# Fitting a minibinder to a PilZ domain

The binder covers a patch of β-strands and neighboring loops on a PilZ domain-containing protein from Alphaproteobacteria. A strand carrying a tryptophan and an arginine runs into a loop with an alanine and an isoleucine, and both acidic and basic side chains lie nearby. The 92-residue minibinder meets this surface mainly through its first two helices.

All structures and binding effects here are computed predictions, not experimental findings.

Target sequence: MFNISKFTNPSASTQPLERRMAPRRNTYIEAEISFEKTRLPCIIRDVSEGGAKLEVAKVAGIPNLFQLHAPGHQPQACRVAWRAIREMGVAYLDVD

Starting binder: SEEDLTPAQIVSDFLLDFAKEQGIDEEDLDKVQSGAGDAVRDKPEEEQFKAAIDYYEKNLPKIFEDAAKKKGYKSASDLLKAFIDAAKKALS

Predicted structure:
């Protein structure tokens, strides 16, 4: 289960949005995504309880479903919520 | 093949294709798409289309100016209308 608290280490990031209704935590976590036999680097830029914003070299060619691999965490199944050119939003899928 | 696309994803994917056809600057598009993503974040699916379109109506004219001129549109607003009309059709 992907938990926002695991990605927002208090010593590693400053949070400007903790008092908002839907808390988001600005992050800069080097991670990877994987689908089929492909692994691509990404940066986790923004996390919430239900999803994240990811930075990648290019969004083109990345499928709607993939795994997100963050240091110290189990792989997290994700689906795309929206696409830009070098950024995309993802929603976490339950593993159960 | 991927089922259950949300309105936010449908509109964002459509704008990527639309903007490519119009020659929109990629850096500008990346920023607008990211902001639209923020605008629809945590909204229920039935609110996503309106939230995305509201954001695009405010933020696309600025990045559409050069393309509208090159493509023979009278204004960025006319190019925006072309996008909005096409997006509504793609969603229906």
């Amino acid at each position: 289960m992907f938990n926002i608290s695991k990605f927002t280490n208090p010593s590693a990031s400053t949070q400007p949005l903790e008092r908002r209704m839907a808390p988001r935590r600005n992050t800069y976590i080097e991670a990877e995504i994987s689908f089929e036999k492909t692994r691509l680097p990404c940066i986790i830029r923004d996390v919430s309880e239900g999803g994240a914003k990811l930075e990648v070299a290019k969004v083109a060619g990345i499928p709607n479903l993939f795994q997100l691999h963050a240091p110290g965490h189990q792989p997290q199944a994700c689906r795309v919520a929206w696409r830009a050119i070098r950024e995309m939003g993802v929603a976490y899928l339950d593993v159960d | 093949s991927e089922e259950d696309l949300t309105p936010a994803q449908i509109v964002s994917d459509f704008l990527l294709d639309f903007a490519k056809e119009q020659g929109i600057d990629e850096e500008d598009l990346d920023k607008v798409q990211s902001g639209a993503g923020d605008a629809v974040r945590d909204k229920p699916e039935e609110e996503q289309f309106k939230a995305a379109i509201d954001y695009y109506e405010k933020n696309l004219p600025k990045i559409f100016e050069d393309a509208a001129k090159k493509k023979g549109y009278k204004s960025a607003s006319d190019l925006l209308k072309a996008f909005i009309d096409a997006a509504k059709k793609a969603l229906s």

At the outset, the binder's helix 1 sets Q9, S12, D13 and L16 along target residues V80 to A84. Helix 2 runs from the target's I85 loop toward its K53, D46 and R24. Each trial edits the current lead, the best binder so far, and is compared with it.

## Trial 1: S34→Q/D38→E

With S34→Q/D38→E, the modelled interaction gets much weaker. In helix 2 of the starting binder, S34 hydrogen-bonds to target K53 and E87, while D38 forms a salt bridge with the same lysine. Longer side chains may fit this polar network poorly, but the variant cannot be placed reliably, so its contacts are unknown.

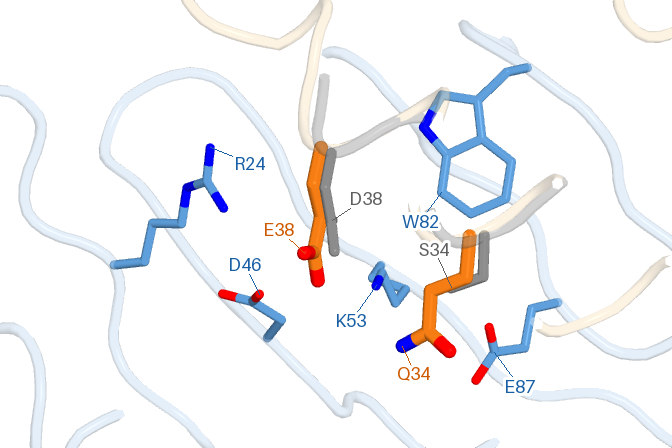
S34→Q/D38→E overlaid on the earlier pose near target K53 and E87, with old side chains gray, new ones orange and target residues blue. Here and below, any dashes link polar atoms that lie close in one sampled model; the text goes by what most predictions agree on, which may be fewer bonds.

## Trial 2: E2→N/L16→Y/D30→E

The calculation strongly disfavors E2→N/L16→Y/D30→E. Near the binder's N-terminus, position 2 lets go of target N64 and L65. In helix 1, Y16 rests on target I85 instead of R83 and A84, and S12 leaves target W82. Binder E30 adds a hydrogen bond to the backbone of target E87, which apparently does not offset the lost packing.

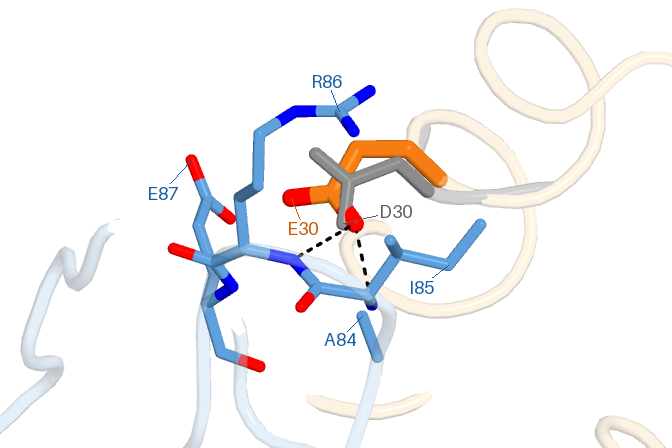
D30→E beside target A84, I85, R86 and E87.

## Trial 3: Q9→E/D13→L/L29→F

Q9→E/D13→L/L29→F is predicted to diminish binding sharply. The binder shifts, and its E9 pairs with target R79 while giving up hydrogen bonds to N64 and A81. Uncharged L13 cannot replace the aspartate's salt bridge to target R83, and binder E27 loses its own to R86. The larger F29 covers target A84 as well as I85, seemingly too little compensation.

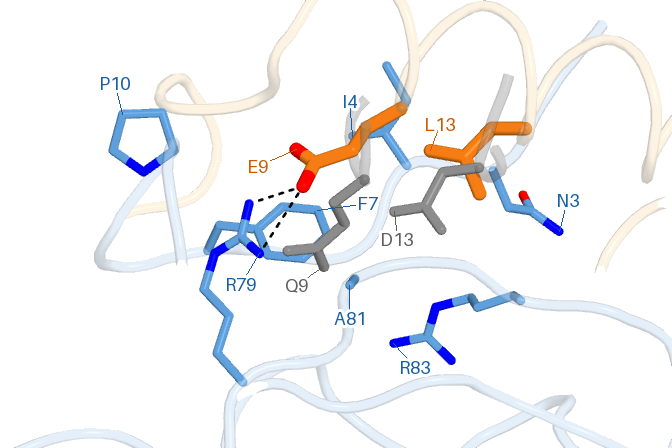
Q9→E and D13→L near target R79, A81 and R83, with the old binder overlaid on the new pose.

## Trial 4: Q9→A/D38→R/S92→Q

Together, Q9→A/D38→R/S92→Q are expected to reduce affinity greatly. Binder A9 keeps the backbone hydrogen bond with target A81 but has no amide to offer N64. Reversing the charge at position 38 removes the salt bridge to target K53, and the arginine only grazes D46. Binder E27 also parts from target R86, while position 92 stays off the interface. The cost cannot be assigned to one edit.

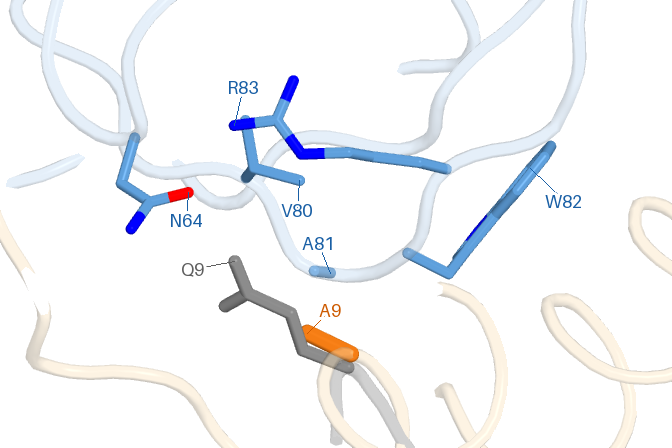
Q9→A with target N64, V80 and A81.

## Trial 5: L5→V/D30→S/D42→E

L5→V/D30→S/D42→E is computed to be highly unfavorable. Binder D30 nestles against target I85 and R86 and hydrogen-bonds to their backbone, a role that suits a carboxylate. The shorter serine hardly reaches this loop. Binder loop positions 5 and 42 only brush the target before and after, making the loss of D30 the likeliest cause.

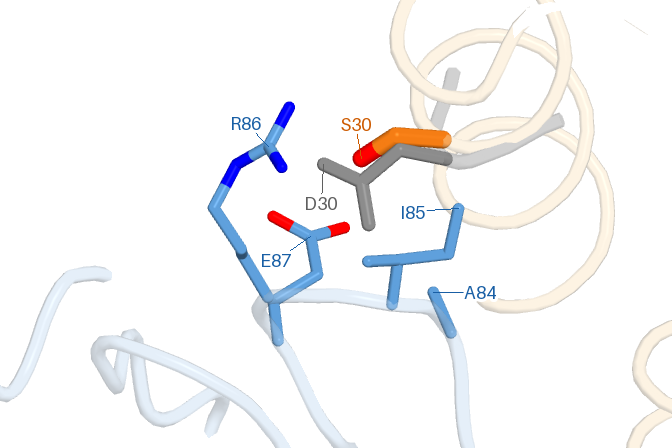
D30→S at the target loop containing I85 and R86.

## Trial 6: E26→Q/L29→R/Q33→N

The modelled interaction becomes far weaker after E26→Q/L29→R/Q33→N. In the current lead, E26 and L29 lie against target I85, and Q33 touches A84 while bonding to the backbone of R83. A charged arginine may be a poor neighbor for the nonpolar isoleucine, though the variant yields no dependable structure of the complex to check this against.

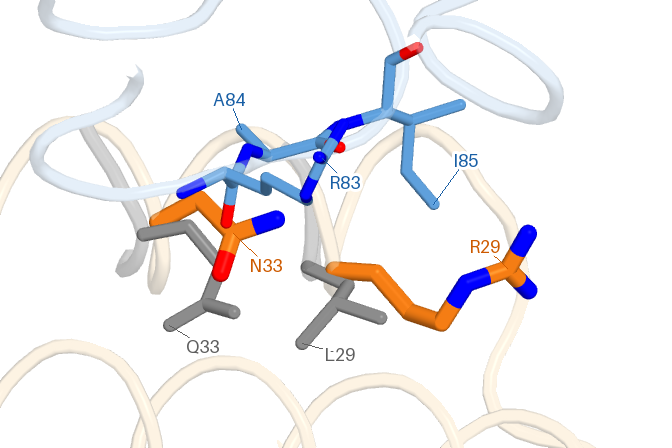
Q33→N and L29→R overlaid on the earlier pose, with target R83, A84 and I85.

## Trial 7: L5→T/R41→K

L5→T/R41→K is strongly disfavored by the calculation. Binder R41 lies against target R24, forms a salt bridge with D46 and hydrogen-bonds to S48. Lysine holds none of these contacts despite its matching charge, suggesting that arginine's broad, flat tip matters. The binder also shifts: its Q9 moves to target R83, and position 5 loses a faint contact with N64.

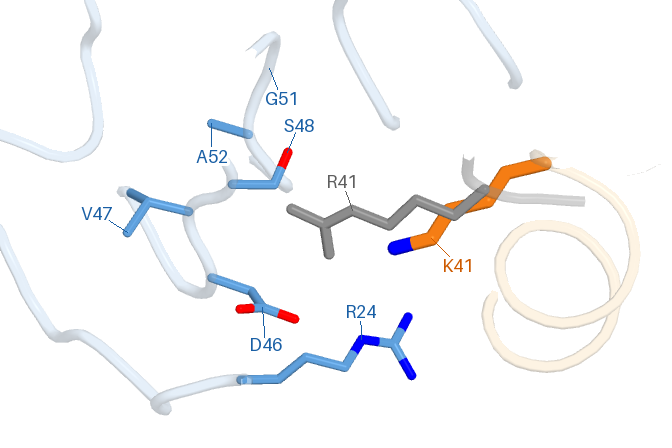
R41→K among target R24, D46 and S48.

## Trial 8: E27→D/Q33→M

E27→D/Q33→M is predicted to boost binding, and both edits are carried forward in the current lead. The shorter D27 still makes the salt bridge to target R86. M33 gives up glutamine's hydrogen bond to the backbone of target R83 but stays against A84. A nonpolar side chain may suit that alanine's methyl group better, although neither edit is tested alone.

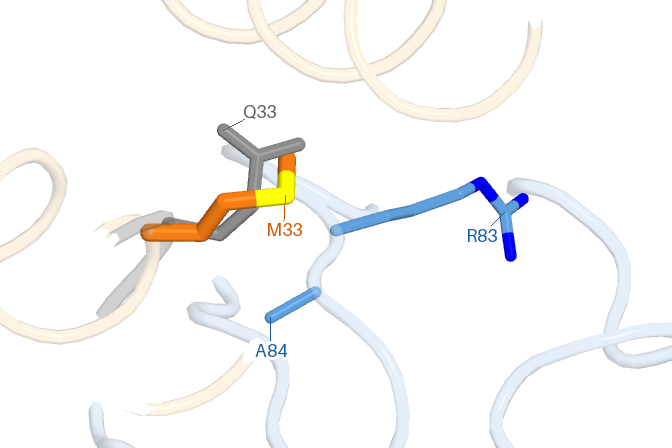
Q33→M next to target R83 and A84.

## Trial 9: E26→N/D27→S/S34→A

E26→N/D27→S/S34→A is expected to reduce affinity substantially. All three edits shrink side chains on helix 2. N26 now only skims target I85, and S27 lacks the charge to pair with R86. A34 touches target W82 but has no hydroxyl for K53 and E87. These combined losses plausibly loosen the helix.

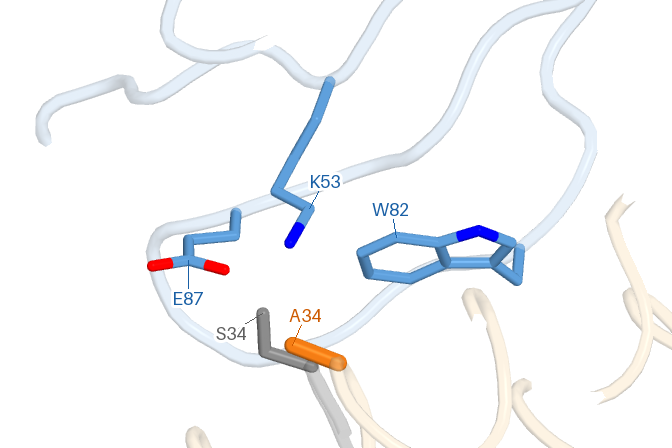
S34→A with target K53, W82 and E87.

## Trial 10: D13→Y/L29→T

The pair D13→Y/L29→T is computed to be very unfavorable. Tyrosine removes the negative charge that meets target R83, and threonine offers target I85 less nonpolar surface than leucine. Each helix may thus lose a foothold, but the variant's placement is too uncertain to show its contacts.

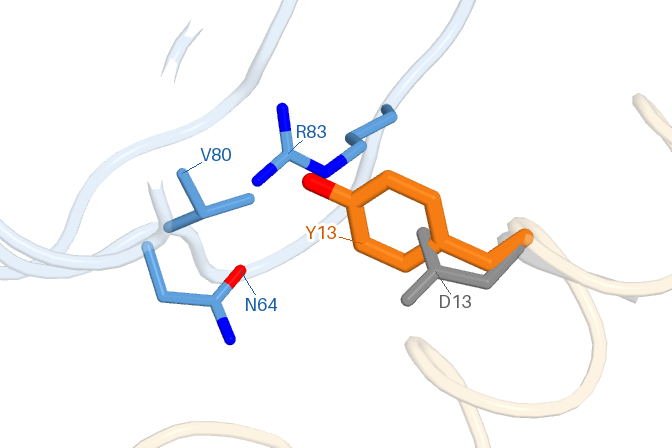
D13→Y overlaid on the earlier pose near target N64, V80 and R83.

## Trial 11: L16→Y/D38→Q

With L16→Y/D38→Q, the modelled interaction gets weaker. L16 in the current lead spans target R83, A84 and I85, whereas tyrosine reaches only I85. Position 38 trades target K53 and R24 for W82. As in trial 2, binder S12 comes away from W82, hinting that a bulky ring at position 16 disturbs the seating of helix 1.

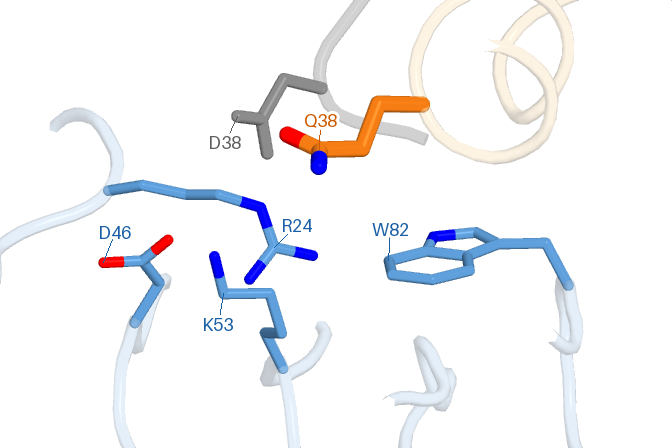
D38→Q among target R24, D46, K53 and W82.

## Trial 12: A8→V/L16→V/D30→E

The calculation disfavors A8→V/L16→V/D30→E. Binder V16 makes no lasting contact, probably because valine is too short, and V8 remains at the fringe. Helix 1 also loses its backbone bond to target A81 and its salt bridge to R83. Binder E30 again gains a hydrogen bond to the backbone of target E87, and again the variant as a whole does not benefit.

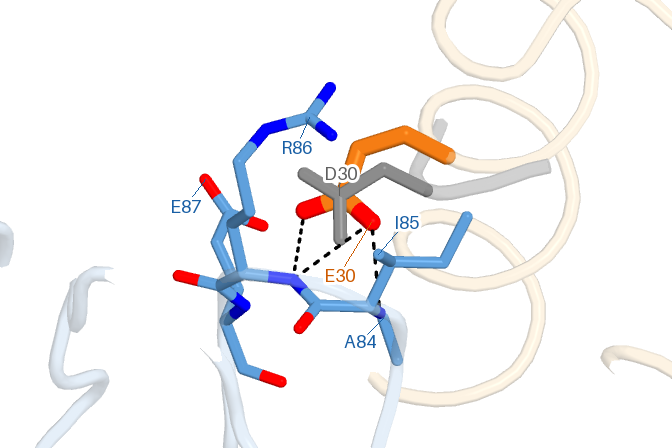
D30→E alongside target I85, R86 and E87.

## Trial 13: D4→Y/L29→A

D4→Y/L29→A is predicted to diminish binding. Position 4, in the binder's opening loop, only brushes target R79 with either side chain. The clearer change is on helix 2, where alanine surrenders most of leucine's contact with target I85. That lost hydrophobic packing may outweigh a new salt bridge from binder E26 to target R86.

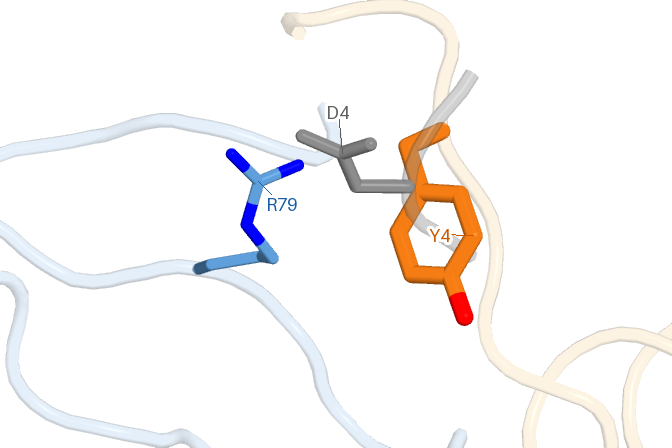
D4→Y near target R79.

## Trial 14: A8→V/S12→D/L16→F

A8→V/S12→D/L16→F leaves the modelled interaction much weaker. The binder's small S12 fits against target W82 and hydrogen-bonds to the backbone of R83, and aspartate does neither. F16 retains only target I85, as tyrosine did, while V8 finds no steady partner. Binder Q9 and D13 lose contacts too, suggesting that helix 1 no longer lies snugly along the strand.

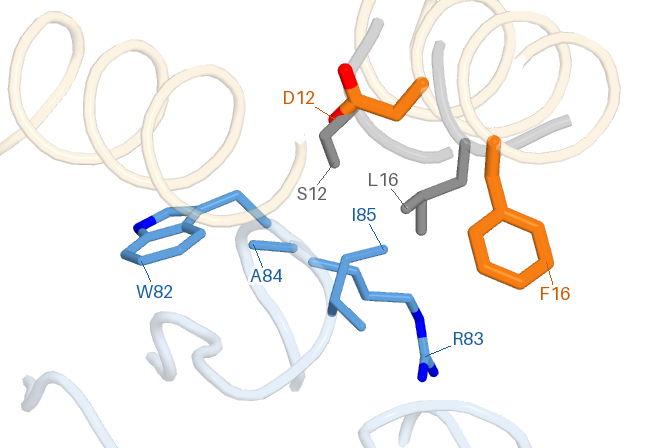
L16→F and S12→D along target W82, R83, A84 and I85.

## Trial 15: E2→Q/A8→S

E2→Q/A8→S is expected to reduce affinity. Both binder positions make only glancing contacts before and after, so their own interactions do not explain the result. Elsewhere, binder Q9 loses its backbone bond with target A81, S12 its contact with W82, and D13 its salt bridge with R83. The effect may therefore be indirect.

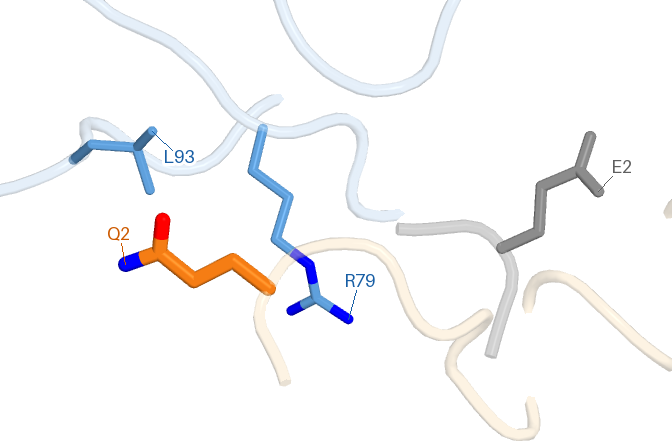
E2→Q near target R79 and L93, with the old binder overlaid on the new pose.

## Trial 16: S12→M/D13→Y/R41→H

S12→M/D13→Y/R41→H is heavily disfavored by the calculation. The edits enlarge the serine beside target W82, remove the acid facing R83, and put a shorter, mostly neutral histidine in place of the arginine paired with target D46. Losing salt bridges on both helices is a reasonable explanation, though no trustworthy bound arrangement emerges.

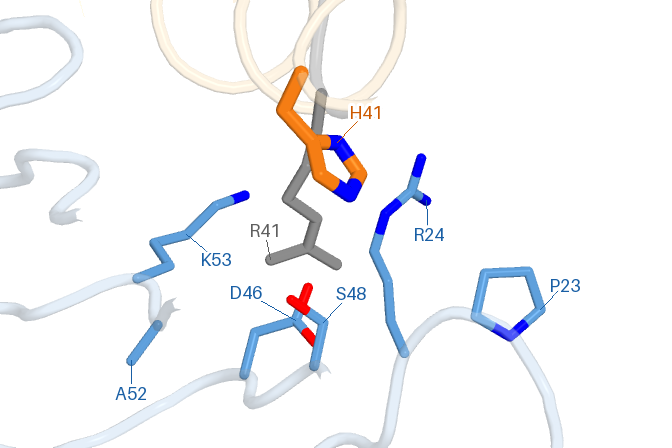
R41→H overlaid on the earlier pose among target R24, D46, S48 and K53.

## Trial 17: L29→Y/D38→I

L29→Y/D38→I is predicted to diminish binding severely. Tyrosine may be too bulky for leucine's place against target I85. Isoleucine removes the salt bridge to target K53 and would put a greasy side chain among the charges of R24, D46 and K53. Both readings are tentative, since the variant's position on the target is unresolved.

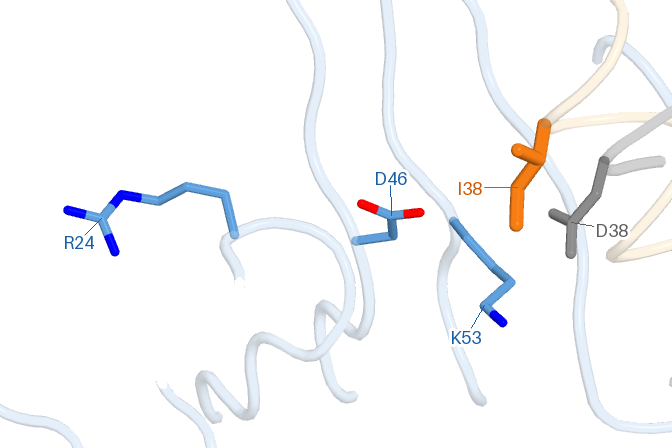
D38→I with target R24, D46 and K53.

## Trial 18: Q9→A/S34→R/D38→R

Q9→A/S34→R/D38→R is computed to be favorable, and all three edits pass into the current lead. Where serine hydrogen-bonded to target K53 and E87, the long, positive R34 forms salt bridges with E55 and E87. Binder A9 keeps the backbone bond to target A81, R38 has no stable contact, and D30 gains a salt bridge with target R86.

Q9→A and D38→R also appear in the strongly disfavored trial 4, which points to R34 as the source of the gain. This remains an inference, because the two variants also differ at positions 27, 33 and 92.

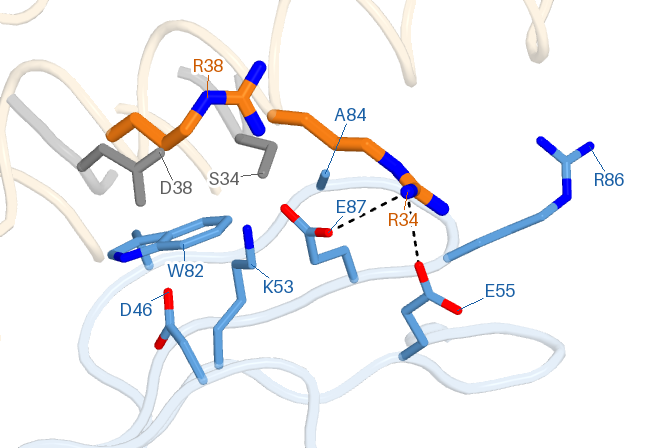
S34→R and D38→R near target D46, K53, E55 and E87.

## The resulting design

The best design overall comes from trial 18 and carries Q9→A/E27→D/Q33→M/S34→R/D38→R. It is predicted to bind better than the starting binder, and its interface is modelled with confidence.

Final binder: SEEDLTPAAIVSDFLLDFAKEQGIDEDDLDKVMRGAGRAVRDKPEEEQFKAAIDYYEKNLPKIFEDAAKKKGYKSASDLLKAFIDAAKKALS

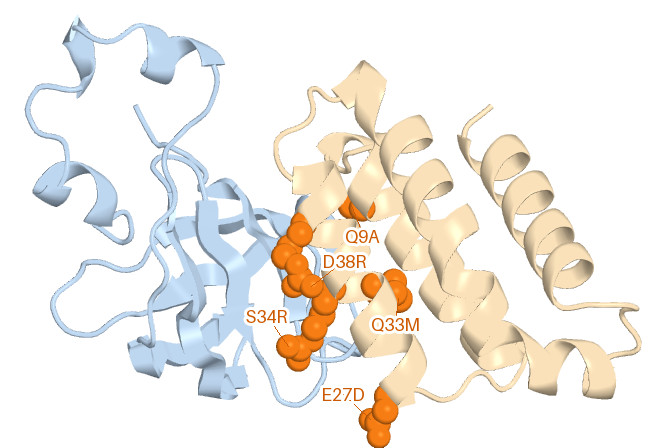
The whole final complex, with the target pale blue, the binder pale orange and side chains that differ from the start as orange spheres.

## What this target wants from a binder

Along the target's A81 to R83 strand, the predictions favor a closely seated helix 1. That means a backbone hydrogen bond from binder position 9, where alanine can suffice, a small serine at 12, an aspartate at 13 for target R83, and a leucine at 16.

Around the target's A84 to R86 loop, they favor nonpolar packing from binder L29 and M33, an acid at 27 for target R86, and aspartate at 30 to hold the loop's backbone. Farther along helix 2, the preferred design uses arginine at 34 for target E55 and E87, and arginine at 41 for target D46. In that setting, the acid at binder position 38 is dispensable.

The predictions argue against aromatic rings or valine at binder position 16, replacing L29 or R41, enlarging S12, and removing the acids at 13, 27 or 30. Every trial combines edits, so these preferences are best supported where they recur, as they do for the leucines at 16 and 29.